Designing a minibinder against a LAGLIDADG homing endonuclease domain

The target is a homing endonuclease LAGLIDADG domain-containing protein from Micromonosporaceae.

Target sequence: MQSYGVHWPCLLPQHGPGKKHERPIVLTDWQREIVAAHPGDFVRGLFHSDGCRVANRVTVRGRAYVYPRYMFSNESADIMGLCQWALDLLGVSWRMNRRNSLSVARREAVAALDRHVGPKS

Starting binder sequence: LSFLLSFLRSPISPGGLMAAIVYFQLFKNENEDEDEDEEEYREVRREISKSLSRFIPEAIKEFFAQ

A model of the two together, with the target as the first chain:
């Protein structure tokens, strides 16, 4: 049973007691080749799962005039590394806010990520 | 796991499937009581296998061998 179907990682920075997980989370060589060929779709999957887009307070009707940024939060260093790697493949600038939290805030980077991730419905 | 199943049952690209595999591993690692989720994990595994067969049939054997 999934303990959170609509989970906002920005609000819950950790699972469990803070132990590292027992098994690494990895992609094999052929899986990594697929990601390298389709990095946008991979990043879309990650951000739909553990990402959030901070909505600014500007009116959003039809064509939005939005000043957004993306956050991606996950306690797994393995997943965070895969996210960083895929963002690098896309040429999307990112920064670590915390050990378990990545942000994409440069205007050009957010626009590029929007083309892969959004709309999120 | 409901989110993952919905994702896997929609039209999914090869890159999206790799993201699904990543989260399958995460959910397996976080599950301290495998009895509660065992049937859901089997269903997720089955859906991943179906998706893989469209792209890389040989990779299905390797995925299940892990």

Nothing here rests on measurement; every structure and every effect on binding is predicted.

1. If the starting binder carries G15E/L26M, does it bind more strongly? Prediction: no, binding weakens sharply, and the variant cannot be placed reliably. Binder G15, in helix 2, grazes target I34, H38, D41 and F42, while L26 rests on target I25 and I79. Glutamate may crowd that spot and repel target D41, though either swap could be responsible. The starting design remains the best design so far.

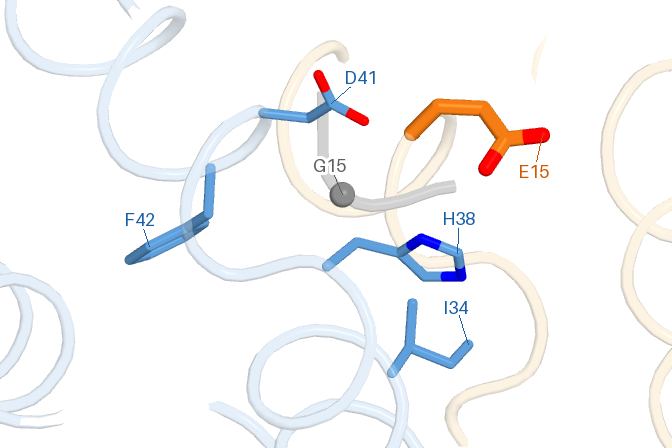
G15E laid onto the earlier pose near target I34, H38, D41 and F42, with the old side chain gray, the new one orange and target residues blue. In every panel, a dashed line is a polar contact in that particular model; some don't hold up in repeat predictions, and the text doesn't count them.

2. Does V22I/Q25G count as affinity maturation? Prediction: no, affinity erodes, and the binding arrangement becomes uncertain. Binder V22 lies against target L27, F42 and I79, while Q25 touches target I25 and hydrogen-bonds to the backbone of target V26. Isoleucine may be too large, and glycine both removes a side chain and tends to loosen a helix. Neither swap is kept.

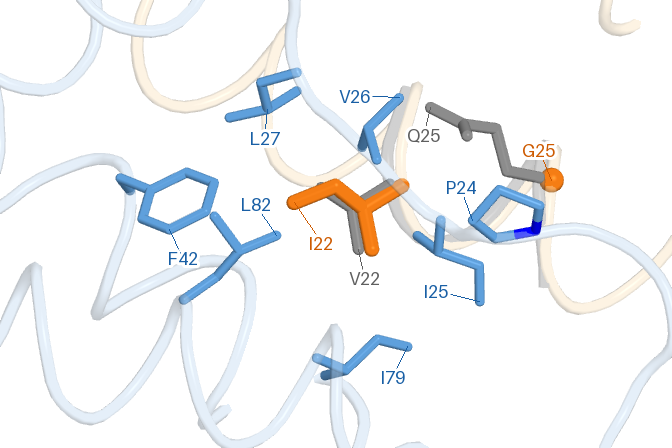
V22I/Q25G laid onto the earlier pose near target I25, V26, L27, F42 and I79.

3. Could you say whether I21S/V22L is favourable for binding? Prediction: unfavourable, with no dependable model of the complex. Binder I21 only brushes target L27 and Q31, whereas V22 is well seated among hydrophobic residues. A second enlargement at position 22 suggests limited room, but the loss of isoleucine may also matter. We drop both.

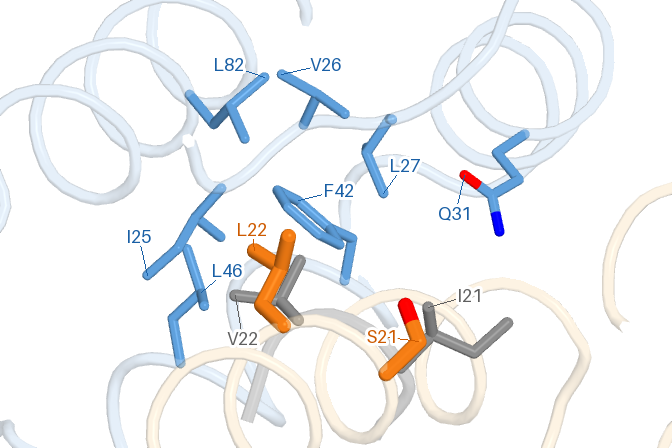
V22L/I21S with target L27, Q31, F42 and L82.

4. Should we prioritize M18Q/Q25Y? Prediction: no, binding falls steeply, and no convincing docking emerges. Binder M18 reaches from helix 2 to target Q31, I34, V35 and F42. Glutamine would put a polar amide into this largely greasy patch, a plausible cost, although tyrosine simultaneously replaces the hydrogen-bonding Q25. The pair is set aside.

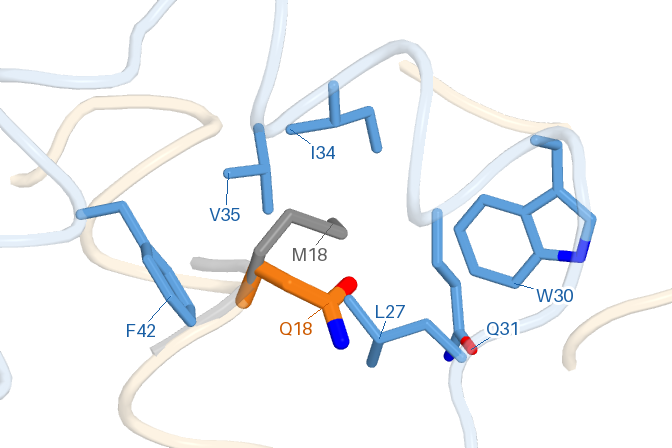
M18Q with target Q31, I34, V35 and F42.

5. Would S13H/V22Y strengthen binding? Prediction: no, it weakens greatly, leaving the binder's placement unresolved. Binder S13, in a loop, hydrogen-bonds to target D41. Histidine may not reproduce that bond, and tyrosine probably overfills the space valine occupies beside target L27, F42 and I79. The starting design stands.

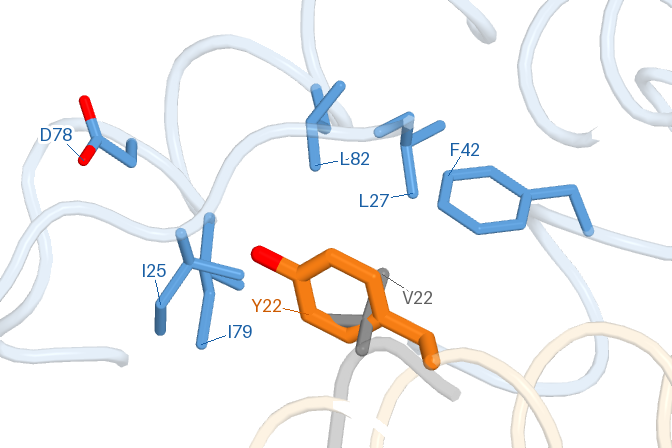
V22Y with target L27, F42, I79 and L82.

6. Is F3H/G15V an affinity-maturing change? Prediction: no, affinity erodes severely, and the model settles on no trustworthy complex. Binder F3, in helix 1, hardly reaches target S49. As in step 1, G15 acquires a side chain, this time uncharged, so simple crowding near target H38 and F42 could explain both results. Neither swap goes forward.

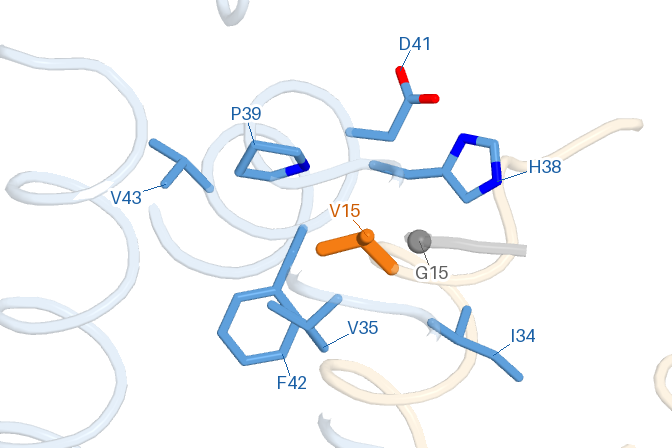
G15V laid onto the earlier pose near target I34, H38, D41 and F42.

7. What about G16E/L26Q: is it favourable? Prediction: yes, binding improves. Binder G16 scarcely touches the target, but E16 lies against target D41 and forms a salt bridge with target R44. Q26 keeps leucine's contacts with target I25 and I79 and adds a hydrogen bond to target N74. The binder shifts, bringing A19 against target L46 and Y23 into a hydrogen bond with its backbone, while P14 leaves target H38. Either new polar pairing may help, and both swaps enter the best design so far.

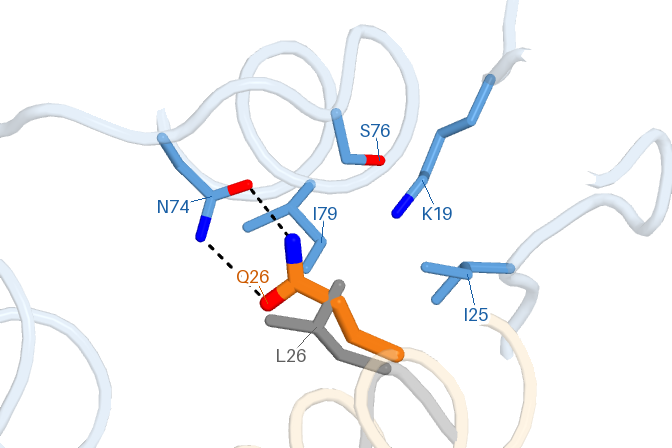
L26Q with target I25, N74, S76 and I79.

8. Does E30R/A59M deserve priority? Prediction: not particularly, as binding is about unchanged. Binder position 30 exchanges a faint touch on target H21 for a salt bridge with target E75. In helix 4, A59 rests on target W30, but M59 finds no lasting contact here. Gain and loss may cancel, or both may be minor. We keep neither.

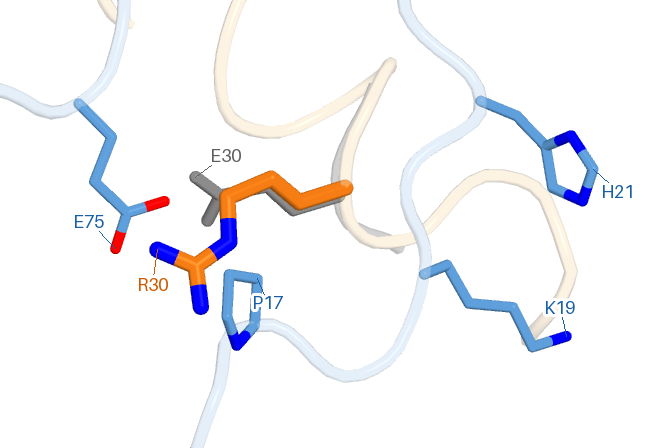
E30R with target H21 and E75.

9. If the binder carries F7Q/M18F, does binding get stronger? Prediction: no, it weakens. F18 retains methionine's partners and also reaches target L27 and W30, but binder L52 and I56 lose target W30, and F3 loses target S49. Position 7 makes only glancing contact before and after. The rigid ring at 18 may displace its neighbours, so a better-connected residue need not make a better interface. Both swaps are dropped.

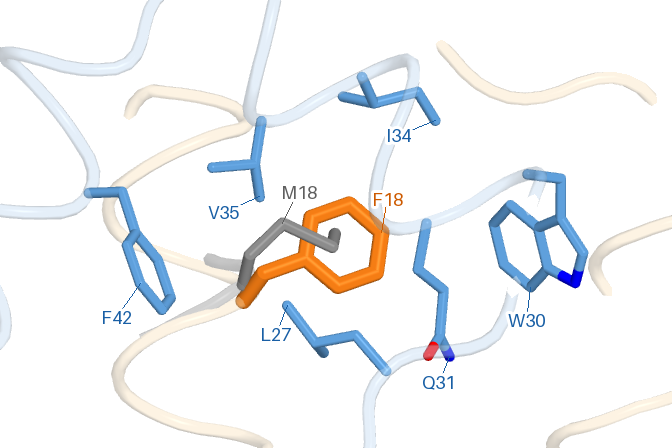
M18F with target L27, W30, Q31, I34, V35 and F42.

10. Would E16Q/M18W mature affinity? Prediction: no, affinity drops heavily, and the variant has no reliable placement. Neutral glutamine cannot keep binder E16's salt bridge with target R44, and tryptophan is probably too bulky for methionine's place against target I34, V35 and F42. The step 7 design stays.

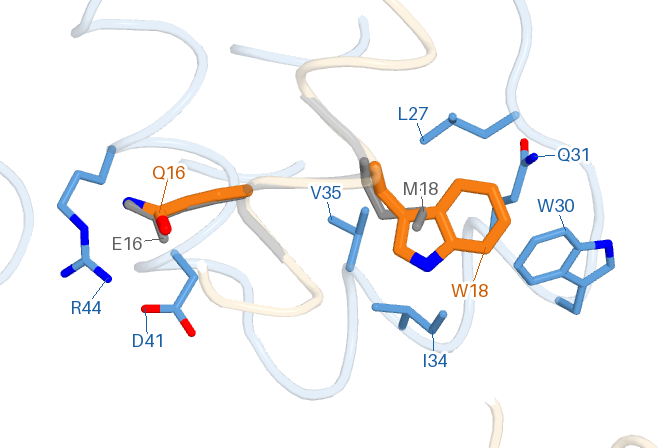
M18W/E16Q laid onto the earlier pose near target I34, V35, D41 and R44.

11. Can we call E30T/E32A favourable? Prediction: it is neutral, neither helping nor harming binding. Binder E30 gives up its light touch on target H21, and the loop residue E32 gives up a salt bridge with target R23. That bridge seems dispensable, perhaps because water competes for exposed charges. The best design so far is unchanged.

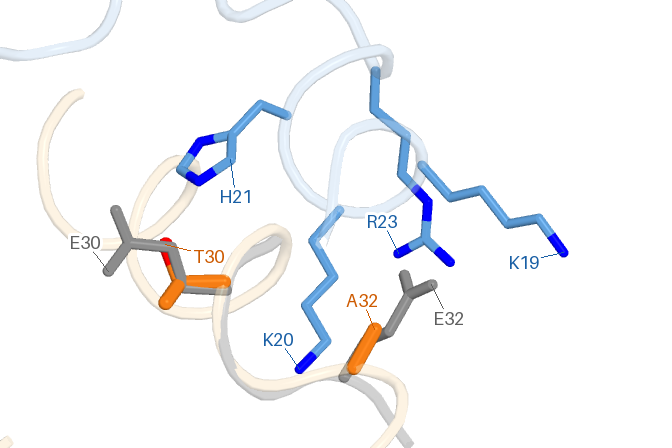
E30T/E32A with target H21 and R23.

12. Should I56R/F64L be on our list to make? Prediction: yes, binding rises. In a binder loop, R56 keeps isoleucine's contact with target W30 but loses target I34. Position 64, in helix 4, has no persistent contact either way. Elsewhere, binder M18 reaches target W30 and E62 hydrogen-bonds to it, so a better fit around this tryptophan may explain the gain. Both swaps are carried forward.

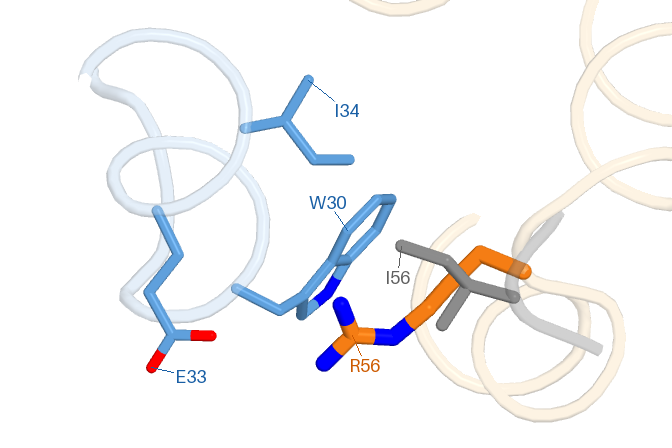
I56R with target W30, E33 and I34.

13. Does binding tighten with S13K/I21W? Prediction: no, it weakens. Binder K13 still touches target D41 but loses serine's hydrogen bond, and no salt bridge replaces it. W21 presses on target L27 and Q31, where isoleucine only skims Q31. Meanwhile binder V22 trades target L27 and L82 for I25, and Y23 loses target I79, so the large ring may unsettle helix 2. We discard both.

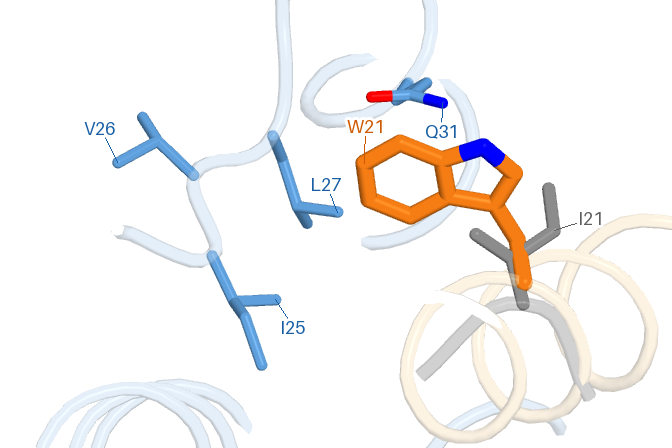
I21W with target I25, V26, L27 and Q31.

14. Is P14L/I21A a maturing change? Prediction: no, affinity erodes. At the start of helix 2, L14 meets target I34 more fully than proline does, while A21 loses a marginal contact with target Q31. Binder F55 comes off target I34 and R56 off target W30, suggesting that leucine competes for occupied space. The step 12 design stays.

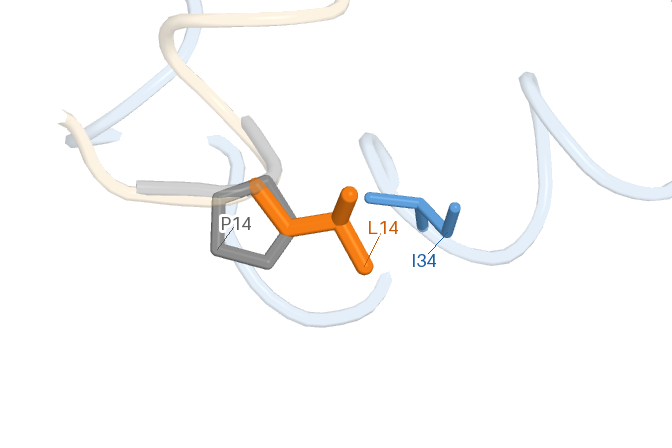
P14L with target I34.

15. Would you judge V22E/Q26E favourable? Prediction: no, it is strongly unfavourable for binding. Binder E22 puts a charge against hydrophobic target L27, F42 and L82, and loses target I79. E26 still hydrogen-bonds to target N74, but leaves target I25 and sits near the like-charged target D50. Binder Q25 also loses its backbone bond to target V26. Charge burial and repulsion are both plausible costs, and neither swap stays.

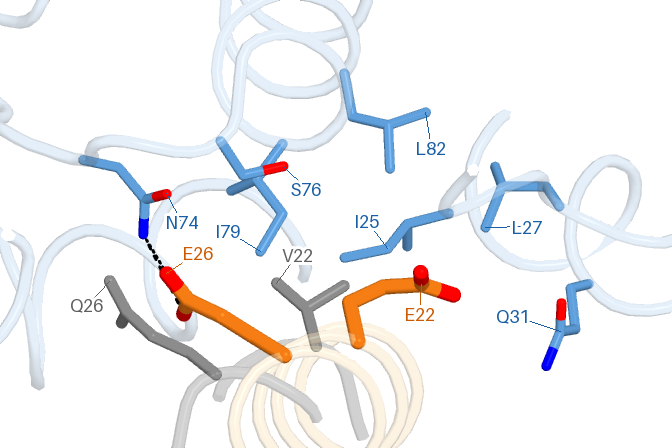
V22E/Q26E with target I25, L27, N74, I79 and L82.

16. Should F7L/Q26I take priority? Prediction: no, binding falls a long way. Binder F7 now rests on target H48, a contact leucine fails to hold. I26 still touches target I25 and I79 but cannot hydrogen-bond to target N74. Binder V22 also loses target L82, and Y23 its backbone bond to target L46. Hydrophobic contact alone may be insufficient at 26, though the swap at 7 could contribute. Both are dropped.

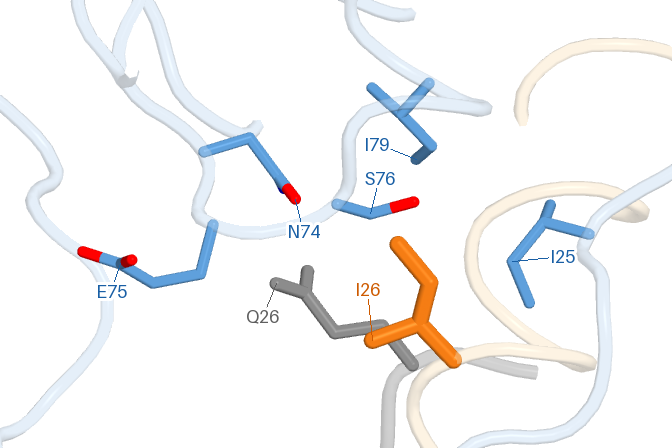
Q26I with target I25, N74 and I79.

17. If the binder carries Q25F/A59M, is binding stronger? Prediction: yes, it strengthens. Binder F25 lies on target I25, giving up the backbone bond to target V26, and M59 this time holds target W30. Binder Q66 gains a hydrogen bond to target Q31, while M18, V22 and Y23 lose target W30, L82 and I79, respectively. Larger nonpolar side chains may cover the surface better, but step 8 had a different background and cannot apportion the credit. Both swaps join the best design so far.

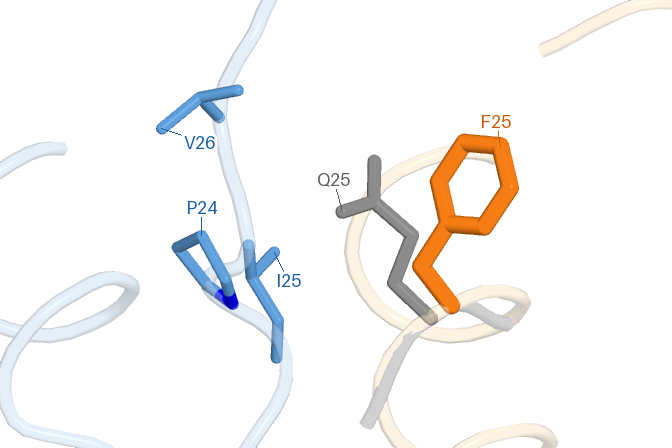
Q25F with target P24, I25 and V26.

18. Does Q26D/M59A mature affinity? Prediction: no, it erodes affinity badly. Binder D26 still touches target I25 and I79, but the shorter, charged side chain loses the bond to target N74. A59 keeps target W30, and binder M18 regains it, while V22 loses target L27. Since alanine at 59 served in earlier best designs, aspartate is the likelier cause. The step 17 design stays.

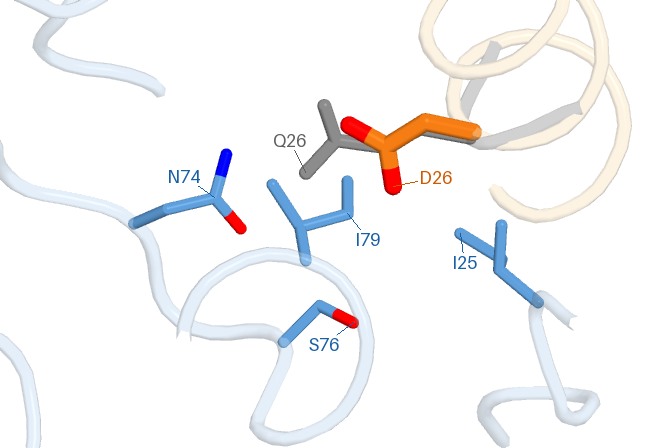
Q26D with target I25, N74, S76 and I79.

19. Is L52I/E62D worth prioritizing? Prediction: yes, binding rises. In helix 3, I52 keeps leucine's contact with target W30. In helix 4, the shorter D62 hydrogen-bonds to target T28 as well as W30. Binder M18 and F55 gain target W30, and Q66 bonds to the backbone of target V26, while S13 sits less closely against target D41. These conservative swaps seem to refine the fit around the tryptophan, and both are kept.

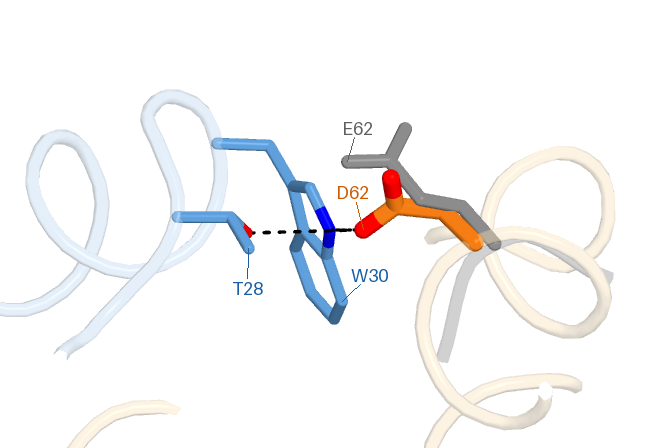
E62D with target T28 and W30.

The best design overall comes from step 19. It carries G16E/Q25F/L26Q/L52I/I56R/A59M/E62D/F64L and is predicted to bind far better than the starting design, with a confidently modelled interface.

Final binder sequence: LSFLLSFLRSPISPGELMAAIVYFFQFKNENEDEDEDEEEYREVRREISKSISRFRPEMIKDFLAQ

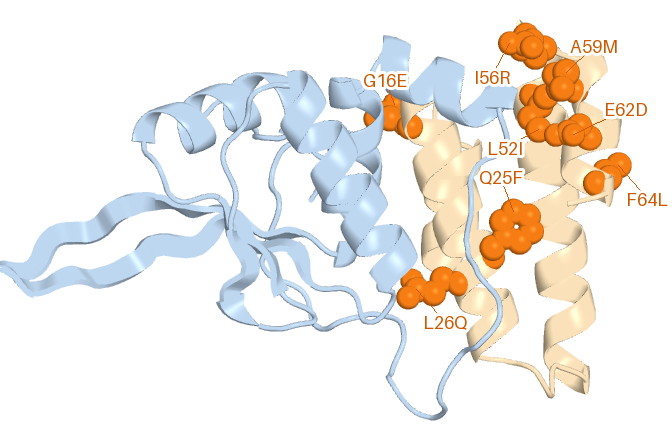
The final complex, with the target pale blue, the binder pale orange and side chains that differ from the start as orange spheres.

So what does this target want? Because swaps came in pairs, preferences at single positions are inferences. The predictions favor a snug nonpolar face on binder helix 2: flexible M18 against target W30, I34, V35 and F42, small A19 against target F42, G45 and L46, compact V22 against target I25, L27 and I79, and F25 over target I25.

Around that face, they favor well-matched polar groups on the binder: S13 bonding to target D41, E16 pairing with target R44, Y23 bonding to target D50 and the L46 backbone, and neutral Q26 reaching target N74. Target W30 is a second anchor, suited to the hydrophobic binder residues I52, F55 and M59, with D62 hydrogen-bonding to it and to target T28.

The predictions disfavor replacing binder G15, putting aromatic or polar residues at 18, adding bulk or charge at 22, and exchanging Q26 for an acidic or purely hydrophobic residue. Salt bridges from binder positions 30 and 32 appear to offer little, and a new contact is of doubtful value when its neighbours lose theirs.